Substitutions in a minibinder against ribonuclease VapC

The surface we are looking at on ribonuclease VapC is mostly helical, with adjoining loops and a short stretch of strand. It offers leucines, alanines and aromatic rings, interspersed with charged side chains and exposed backbone. A 64-residue minibinder covers it, mainly with its third helix and a loop near its N-terminus.

Here is the target sequence: MRGWPPERGSCSDCLATSVLIDLYLGAPGRSTTMARRVLGADSEWYAPNHQRVEFLNALRGLVLGKRVSVSDAEAARKLCSLQAIAHVEPVGGVADRIWELRSDLTAYDAAYVAVAEALDCALVTGDVRLVSAPGLRCEVRVIR

And here is the starting design: MVKVKDLKLDPNNPDAVEAAKKLEKAIEKYGKPKTKEDFEKIAKKIGPDDPVLKIFLRVYYIFN

In silico complex, binder last:
């Protein structure tokens, strides 16, 4: 895990895979005004480390479901590889928090929450179901 | 001038620097998109042969 001087002088967001998909490929009916309002130009972006594989799996689903061409998926994959996202390993306090949330969230979803809580930042997601999860200690911002 | 920061790309990645330069040339050629309709028009002019440039333009339009 790479050290980062968090909490001092910068705004941070924890980004779900759905947000990256929307950013690169768009979602039917979604307004770019909403994306601009939520994502903020000056925030630094974080995600749990498994997000790297999750993003590939999301692209796979879109290609196999014929909603995105292979060439557009390859372009999205290329841009994601260049994106300045700091990835956080599920160790220490993050791992403990994922485990605490086991009754309400999958470990994969809990990892996003745990990272956002550890950084005292918002979790930005396209998944409204996370808003209703009990016991979260971070703000959840939904892009719809 | 298009900066690496305008795309939220990793400034330490030379491919990210090259992406910003390529997008700047595209904006000089096609104009800066100010609306979704502007972006769609430019994306159509770029065509199917450069999906990477189109996605860079989309990200730029969303943040600028």
């Amino acid at each position: 895990m790479r050290g980062w001087p968090p909490e001092r002088g910068s705004c941070s967001d924890c980004l779900a895979t759905s947000v990256l998909i929307d950013l690169y490929l768009g979602a039917p009916g979604r307004s770019t005004t909403m994306a601009r309002r939520v994502l903020g130009a000056d925030s630094e972006w974080y995600a749990p480390n498994h997000q790297r594989v999750e993003f590939l799996n999301a692209l796979r689903g879109l290609v196999l479901g014929k909603r995105v061409s292979v060439s557009d998926a390859e372009a999205a994959r290329k841009l994601c590889s260049l994106q300045a996202i700091a990835h956080v390993e599920p160790v220490g306090g993050v791992a403990d928090r994922i485990w605490e949330l086991r009754s309400d969230l999958t470990a994969y979803d809990a990892a996003y929450v745990a990272v956002a809580e550890a950084l005292d930042c918002a979790l930005v997601t396209g998944d409204v179901r996370l808003v209703s999860a009990p016991g979260l200690r971070c703000e959840v911002r939904v892009i719809r | 001038m298009v900066k690496v920061k305008d795309l939220k790309l990793d400034p330490n990645n030379p491919d990210a620097v090259e992406a910003a330069k390529k997008l700047e040339k595209a904006i000089e050629k096609y104009g800066k998109p100010k609306t979704k309709e502007d972006f769609e028009k430019i994306a159509k002019k770029i065509g199917p042969d450069d999906p990477v440039l189109k996605i860079f333009l989309r990200v730029y339009y969303i943040f600028n």

All structures and binding effects here are predicted, and none has been measured. Every substitution is in the binder, and each variant is made from the best design so far and compared with it.

We begin with Lys8Ser and Tyr61Arg together, and the predicted effect is strongly negative. Binder Lys8 lies against target Trp45 and hydrogen-bonds to the backbone of target Ala41 and Ser43, while binder Tyr61 only grazes target Arg36. The variant cannot be placed reliably on the target, so we have no new contacts to inspect. Serine is probably too short to do the lysine's job, but either substitution could be responsible. We keep the starting design.

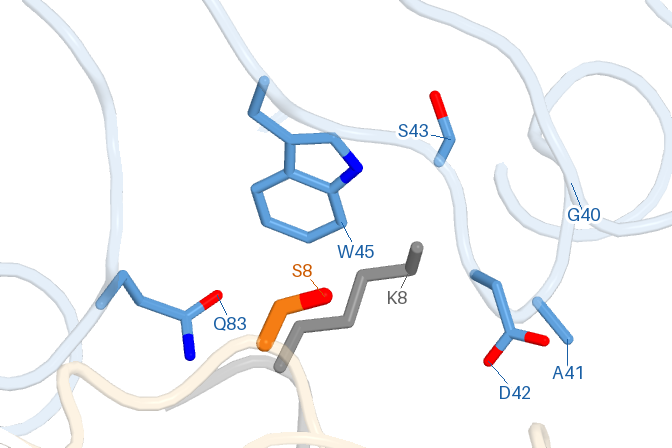
Lys8Ser near target Ala41, Ser43, Trp45 and Gln83, with the old side chain in gray, the new one in orange and target residues in blue. Dashes in these pictures mark polar contacts in a single prediction; a bond that most other predictions lack is treated as absent in the text.

Lys36Asp, in the second helix, has a positive predicted effect. The lysine makes no lasting contact, whereas the aspartate meets target Pro28 and hydrogen-bonds to the backbone of target Gly29. Binder Phe39 and Glu40 also come against that proline. An acidic side chain seems to suit this target loop better than a basic one, perhaps because it can accept hydrogen bonds. We carry Asp36 forward.

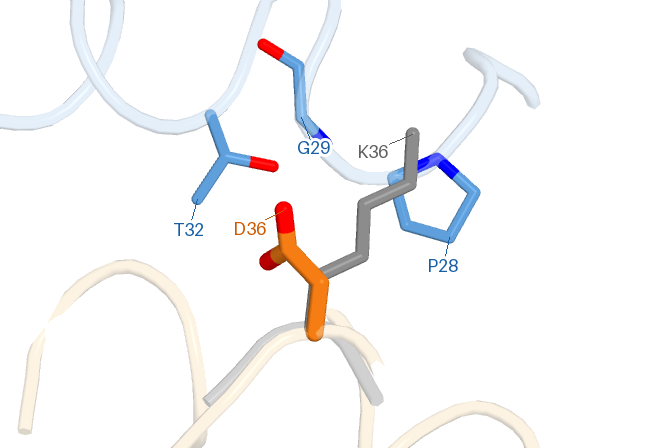
Lys36Asp beside target Pro28, Gly29 and Thr32.

Pairing Leu9Val with Ile62Lys gives a neutral predicted effect. Binder Leu9 touches target Leu79, Leu82 and Gln83, and valine keeps only a faint contact with Leu82. Binder Ile62 rests on target Leu23 and Thr32; lysine stays on Leu23, forms a salt bridge with target Asp22 and hydrogen-bonds to nearby backbone. A loss and a gain may be cancelling, and neither substitution is kept.

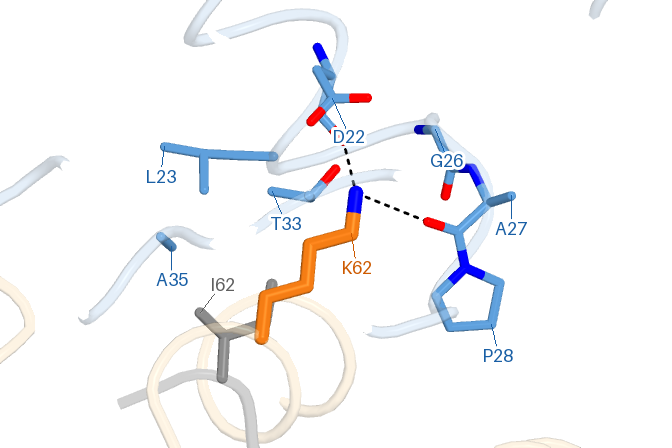
Ile62Lys among target Asp22, Leu23, Gly26, Ala27 and Pro28.

Now take Ile55Leu with Phe63Leu, both in the third helix. The predicted effect is strongly positive. Binder position 55 touches target Tyr24, Ala75 and Ala76 with either side chain. At position 63, leucine gives up the ring's contact with target Leu23, retains Leu39 and Trp45, and adds Gly40 and Ala41. That suggests a better fit against this target loop, though this variant alone cannot divide the credit. Meanwhile, binder Asp36 shifts its hydrogen bonding from target Gly29 to Thr32. Both leucines join the best design so far.

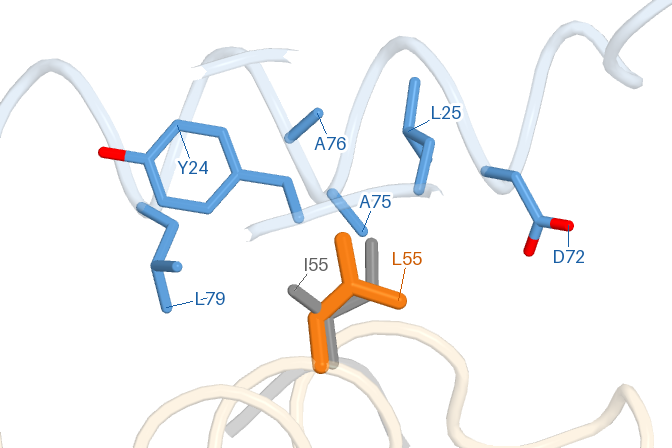
Ile55Leu facing target Tyr24, Ala75, Ala76 and Leu79.

For Val52Leu, earlier in the same helix, the predicted effect is positive. Valine reaches only target Ala75, and leucine extends to Lys78 as well. A lysine has a hydrocarbon stem beneath its charged tip, so the longer nonpolar side chain plausibly buries more of this target helix. Leu52 stays.

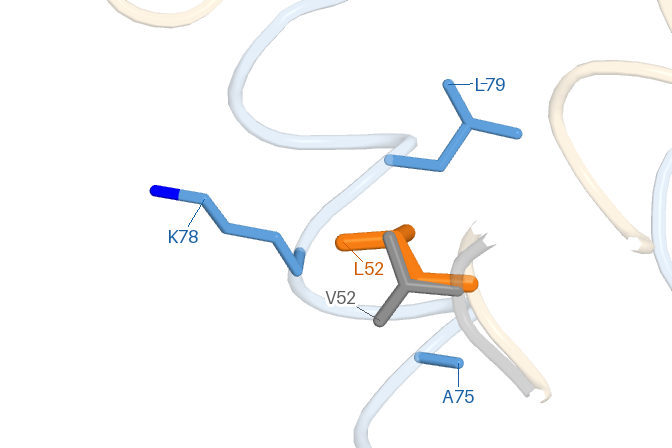
Val52Leu alongside target Ala75, Lys78 and Leu79.

Asp36Glu combined with Tyr61Lys has a negative predicted effect. The glutamate loses the aspartate's hydrogen bonds to target Thr32 and just brushes Pro28. Binder Tyr61 by now lies against target Thr32 and Arg36, and lysine holds on to neither. A positive charge may be a poor neighbour for that arginine, but both positions lose contacts, so we cannot yet tell which matters. The pair is set aside.

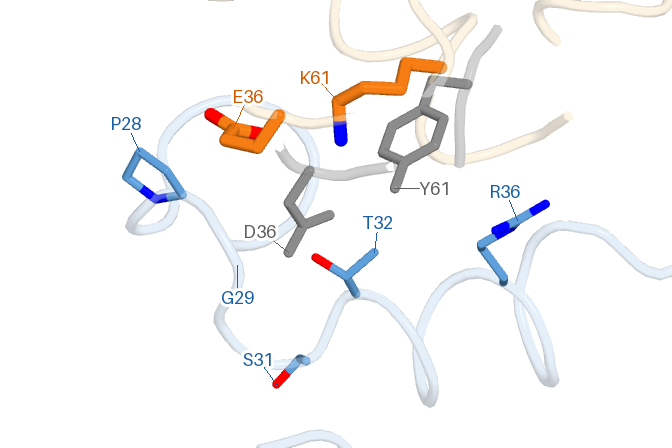
Asp36Glu and Tyr61Lys with target Pro28, Thr32 and Arg36.

With Arg58Asn, the predicted effect is negative. From the third helix, the arginine lies along target Tyr24 and hydrogen-bonds to the backbone of target Asp22, Leu23 and Tyr24. Asparagine retains only the bond to Leu23. Arginine's reach and its broad hydrogen-donating tip appear well matched to this run of backbone, and it remains in place.

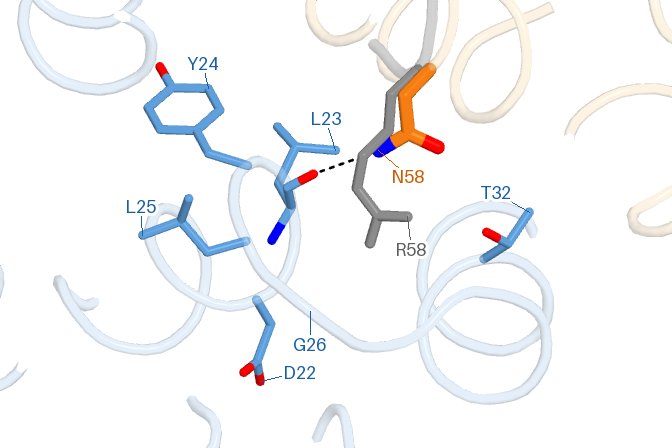
Arg58Asn next to target Asp22, Leu23 and Tyr24.

In the first helix, Asp15Glu is predicted to be neutral. Either acid forms a salt bridge with target Lys78 and touches target Leu82. The flexible lysine can presumably accommodate both lengths, and we stay with aspartate.

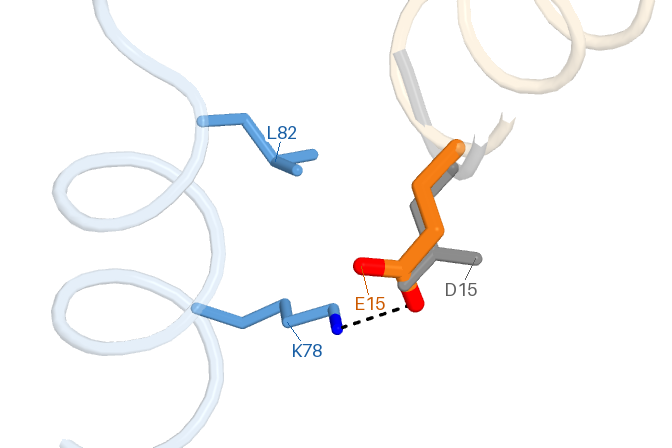
Asp15Glu near target Lys78 and Leu82.

Leu9Tyr, in the N-terminal loop, has a strongly negative predicted effect. Leucine sits against target Leu82 and Gln83, while tyrosine only skims those residues and Ala84. Binder Leu52 also trades target Ala75 for Leu79. The hydroxyl-tipped ring may settle poorly on this partly nonpolar patch, although the contacts do not fully explain so large a drop. Leu9 is retained.

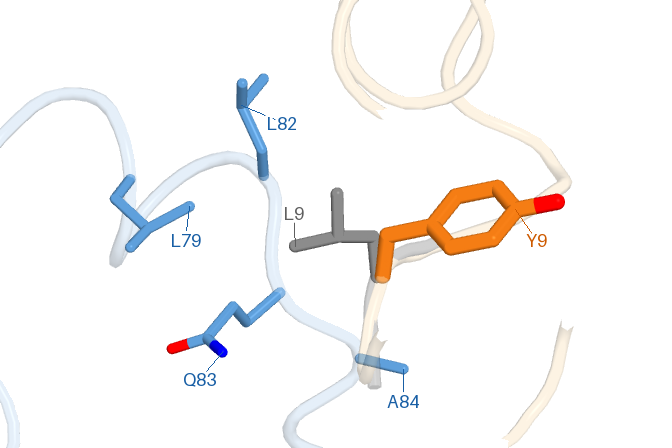
Leu9Tyr by target Leu79, Leu82, Gln83 and Ala84.

When Asp6Lys comes with Leu63Ala, the predicted effect is strongly negative. Binder position 6, in the loop, is marginal either way, moving from a light touch on target Ala41 to one on Leu39. Alanine at position 63 keeps target Leu39 but loses Gly40, Ala41 and Trp45, and the binder's loop also loses contacts with target Gln83. The space left by the leucine is the likelier cause, though it is not tested separately. We take neither substitution.

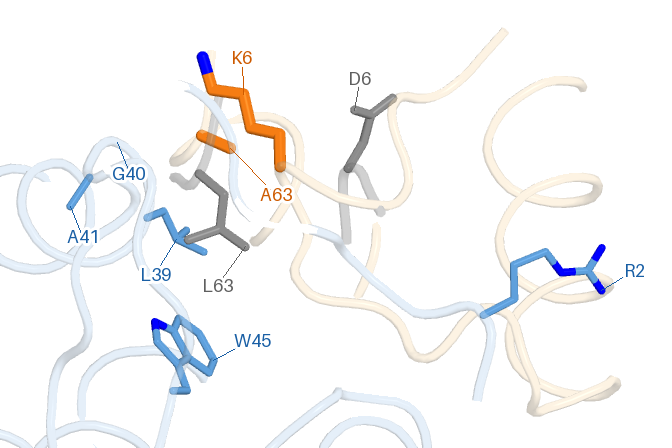
Leu63Ala and Asp6Lys with target Leu39, Gly40, Ala41 and Trp45.

Val4Pro plus Phe56Leu comes out neutral in the prediction. Binder position 4 has no persistent partner before or after. Binder Phe56 contacts target Leu79, which the smaller leucine scarcely reaches. Binder Leu9 now touches Leu79, however, and may make up the difference. The best design so far is unchanged.

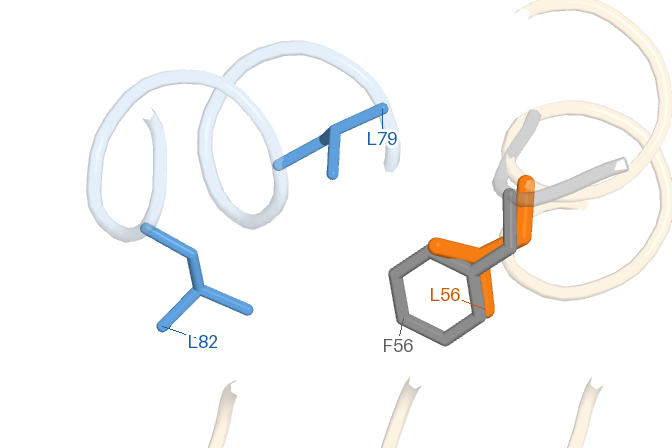
Phe56Leu opposite target Leu79 and Leu82.

The predicted effect of Asn13Val is neutral. This binder loop position leans on target Leu82 with either side chain, so making it nonpolar brings no evident benefit. We keep the asparagine.

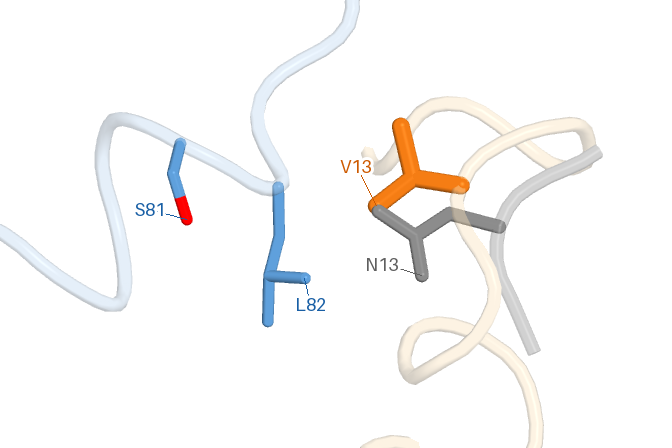
Asn13Val beside target Ser81 and Leu82.

Back in the third helix, Val59Ile has a neutral predicted effect. Both branched side chains meet target Leu23, Tyr24 and Leu79. This hydrophobic patch apparently has room for the extra carbon without rewarding it, and Val59 stays.

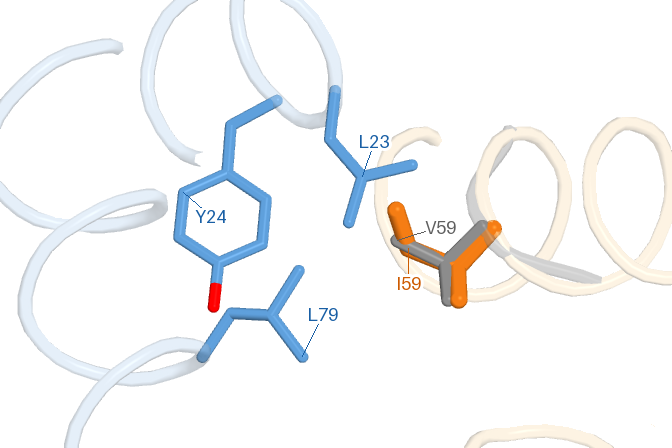
Val59Ile against target Leu23, Tyr24 and Leu79.

Arg58Phe gives a negative predicted effect. The ring touches target Thr32, but it cannot replace the arginine's hydrogen bonds to the backbone of target Asp22, Leu23 and Tyr24. Taken with the asparagine result, this suggests that the position needs length and hydrogen-bond donors together. Arginine is kept.

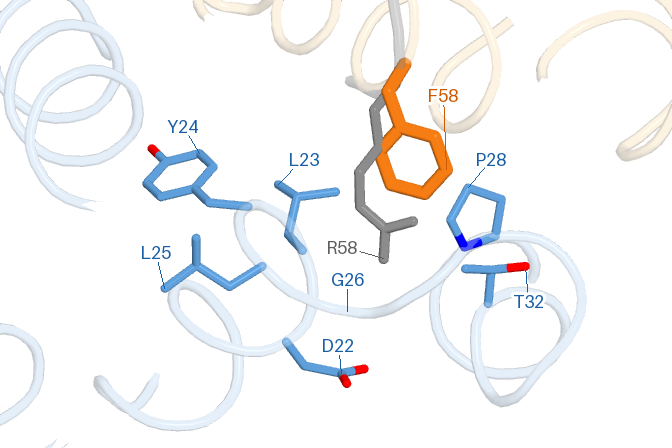
Arg58Phe near target Asp22, Leu23, Tyr24 and Thr32.

For Asp36Ser together with Ile62Asp, the predicted effect is strongly negative. Serine lets go of target Thr32. Binder Ile62 lies among target Leu23, Thr32, Ala35 and Arg36, whereas aspartate contacts only Arg36, with which it forms a salt bridge. Binder Arg58 also loses its bond to the backbone of target Asp22. We cannot split the cost between the substitutions, but the new salt bridge evidently does not pay for what is lost. Both are dropped.

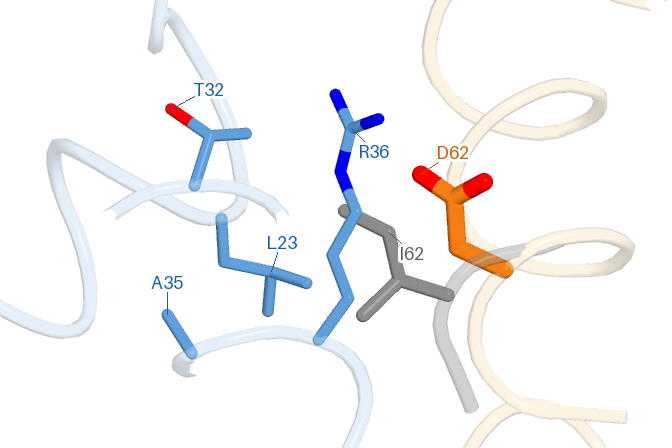
Ile62Asp among target Leu23, Thr32, Ala35 and Arg36.

Leu9Trp is neutral in its predicted effect. Tryptophan preserves the leucine's contacts with target Leu82 and Gln83 and adds Leu79, while the binder's third helix gives up some contact with target Tyr24 and Ala75. So size alone cannot explain the tyrosine result; what seems to count is whether the side chain stays seated on this patch. We continue with leucine.

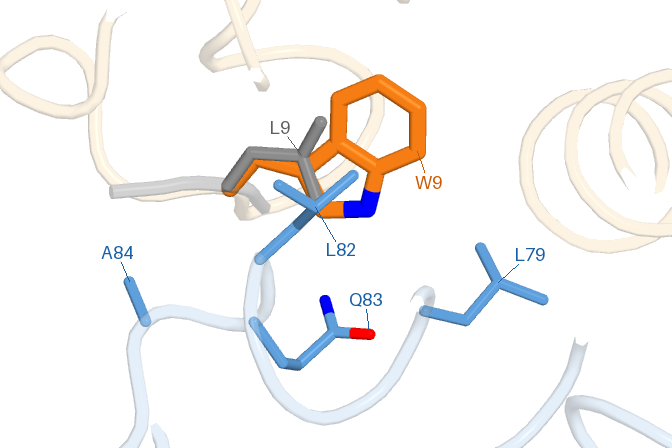
Leu9Trp by target Leu79, Leu82, Gln83 and Ala84.

Leu55Ile restores the starting residue at that position, with a neutral predicted effect. Both isomers touch target Tyr24, Ala75, Ala76 and Leu79. Since undoing this half of the earlier pair changes so little, Phe63Leu probably supplies most of that large gain. Leu55 remains in the best design so far.

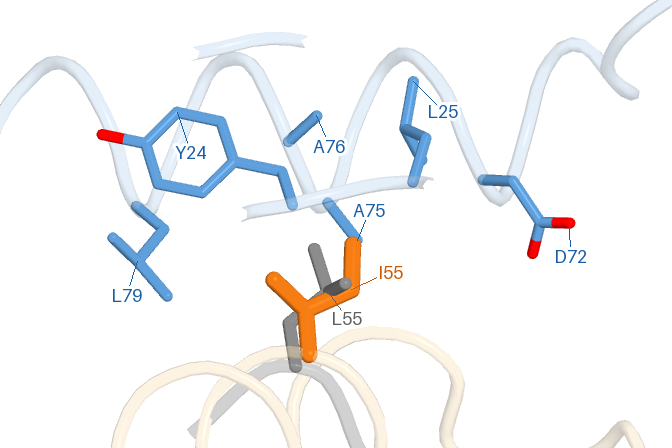
Leu55Ile facing target Tyr24, Ala75, Ala76 and Leu79.

On its own, Asp36Glu has a neutral predicted effect. The hydrogen bonds to target Thr32 disappear, leaving only glancing contact with target Pro28 and Gly29. Those bonds therefore look dispensable, and the benefit of Lys36Asp may come from gaining an acid or removing the lysine. This also points to Tyr61Lys as the likely liability when it accompanies Asp36Glu. We hold on to Asp36.

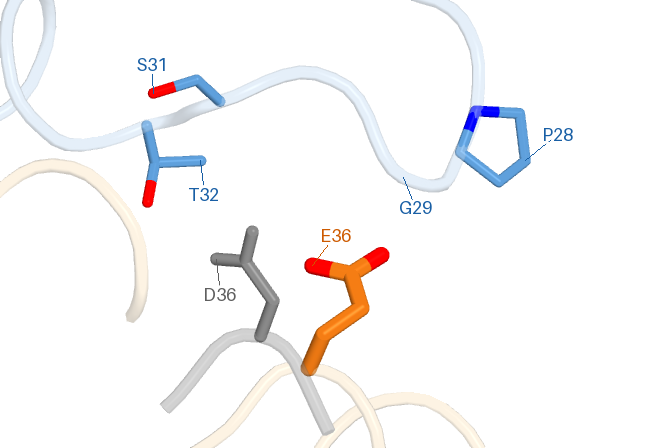
Asp36Glu beside target Pro28, Gly29 and Thr32.

With Lys54Arg and Leu55Met together, the predicted effect is positive. Binder Lys54 has no stable partner, while arginine forms a salt bridge with target Asp72. Methionine keeps the leucine's contacts with target Tyr24, Ala75 and Ala76, and exchanges Leu79 for Leu25 and Asp72; binder Leu52 picks up Leu79. The charge pair and methionine's flexible reach could each help, and neither is tested alone. Both are carried forward.

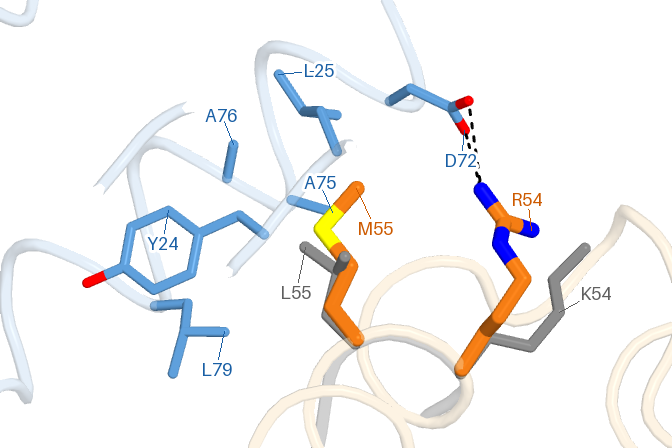
Leu55Met and Lys54Arg with target Tyr24, Leu25, Asp72, Ala75 and Ala76.

That variant is the best of the series. It carries Lys36Asp, Val52Leu, Lys54Arg, Ile55Met and Phe63Leu, its interface is modelled with confidence, and the combined predicted effect relative to the start is strongly positive.

Here is its sequence: MVKVKDLKLDPNNPDAVEAAKKLEKAIEKYGKPKTDEDFEKIAKKIGPDDPLLRMFLRVYYILN

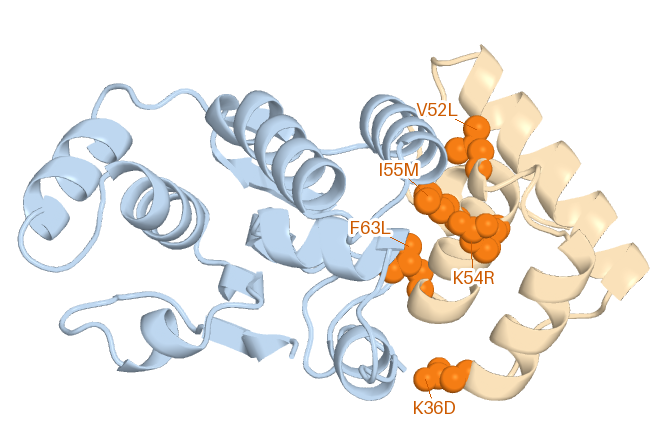
The whole final complex, with the target in pale blue, the binder in pale orange and the side chains that differ from the start as orange spheres.

So what does this target want from a binder? The predictions favor a helix with a nonpolar face of well-fitted side chains. That means leucine at binder position 52 against target Ala75, Lys78 and Leu79, methionine or a similar hydrophobic residue at 55 by target Tyr24, and valine or isoleucine at 59 by target Leu23. Further along, they favor tyrosine at 61 and isoleucine at 62 against target Thr32 and Arg36, and especially, it appears, leucine at 63 by target Leu39 and Trp45.

Around that face, the predictions favor arginine at binder position 58 for the target backbone near Asp22, an acid at 36, and arginine at 54 facing target Asp72, at least in the company of binder Met55. In the binder's loop, which pairs with the target backbone at Leu82 and Ala84, they support keeping Lys8 and having leucine or tryptophan at 9.

They argue against tyrosine at binder position 9 and against asparagine or phenylalanine at 58. With less certainty, because these come in pairs, they also disfavor serine at 8, lysine at 61, aspartate at 62 and alanine at 63.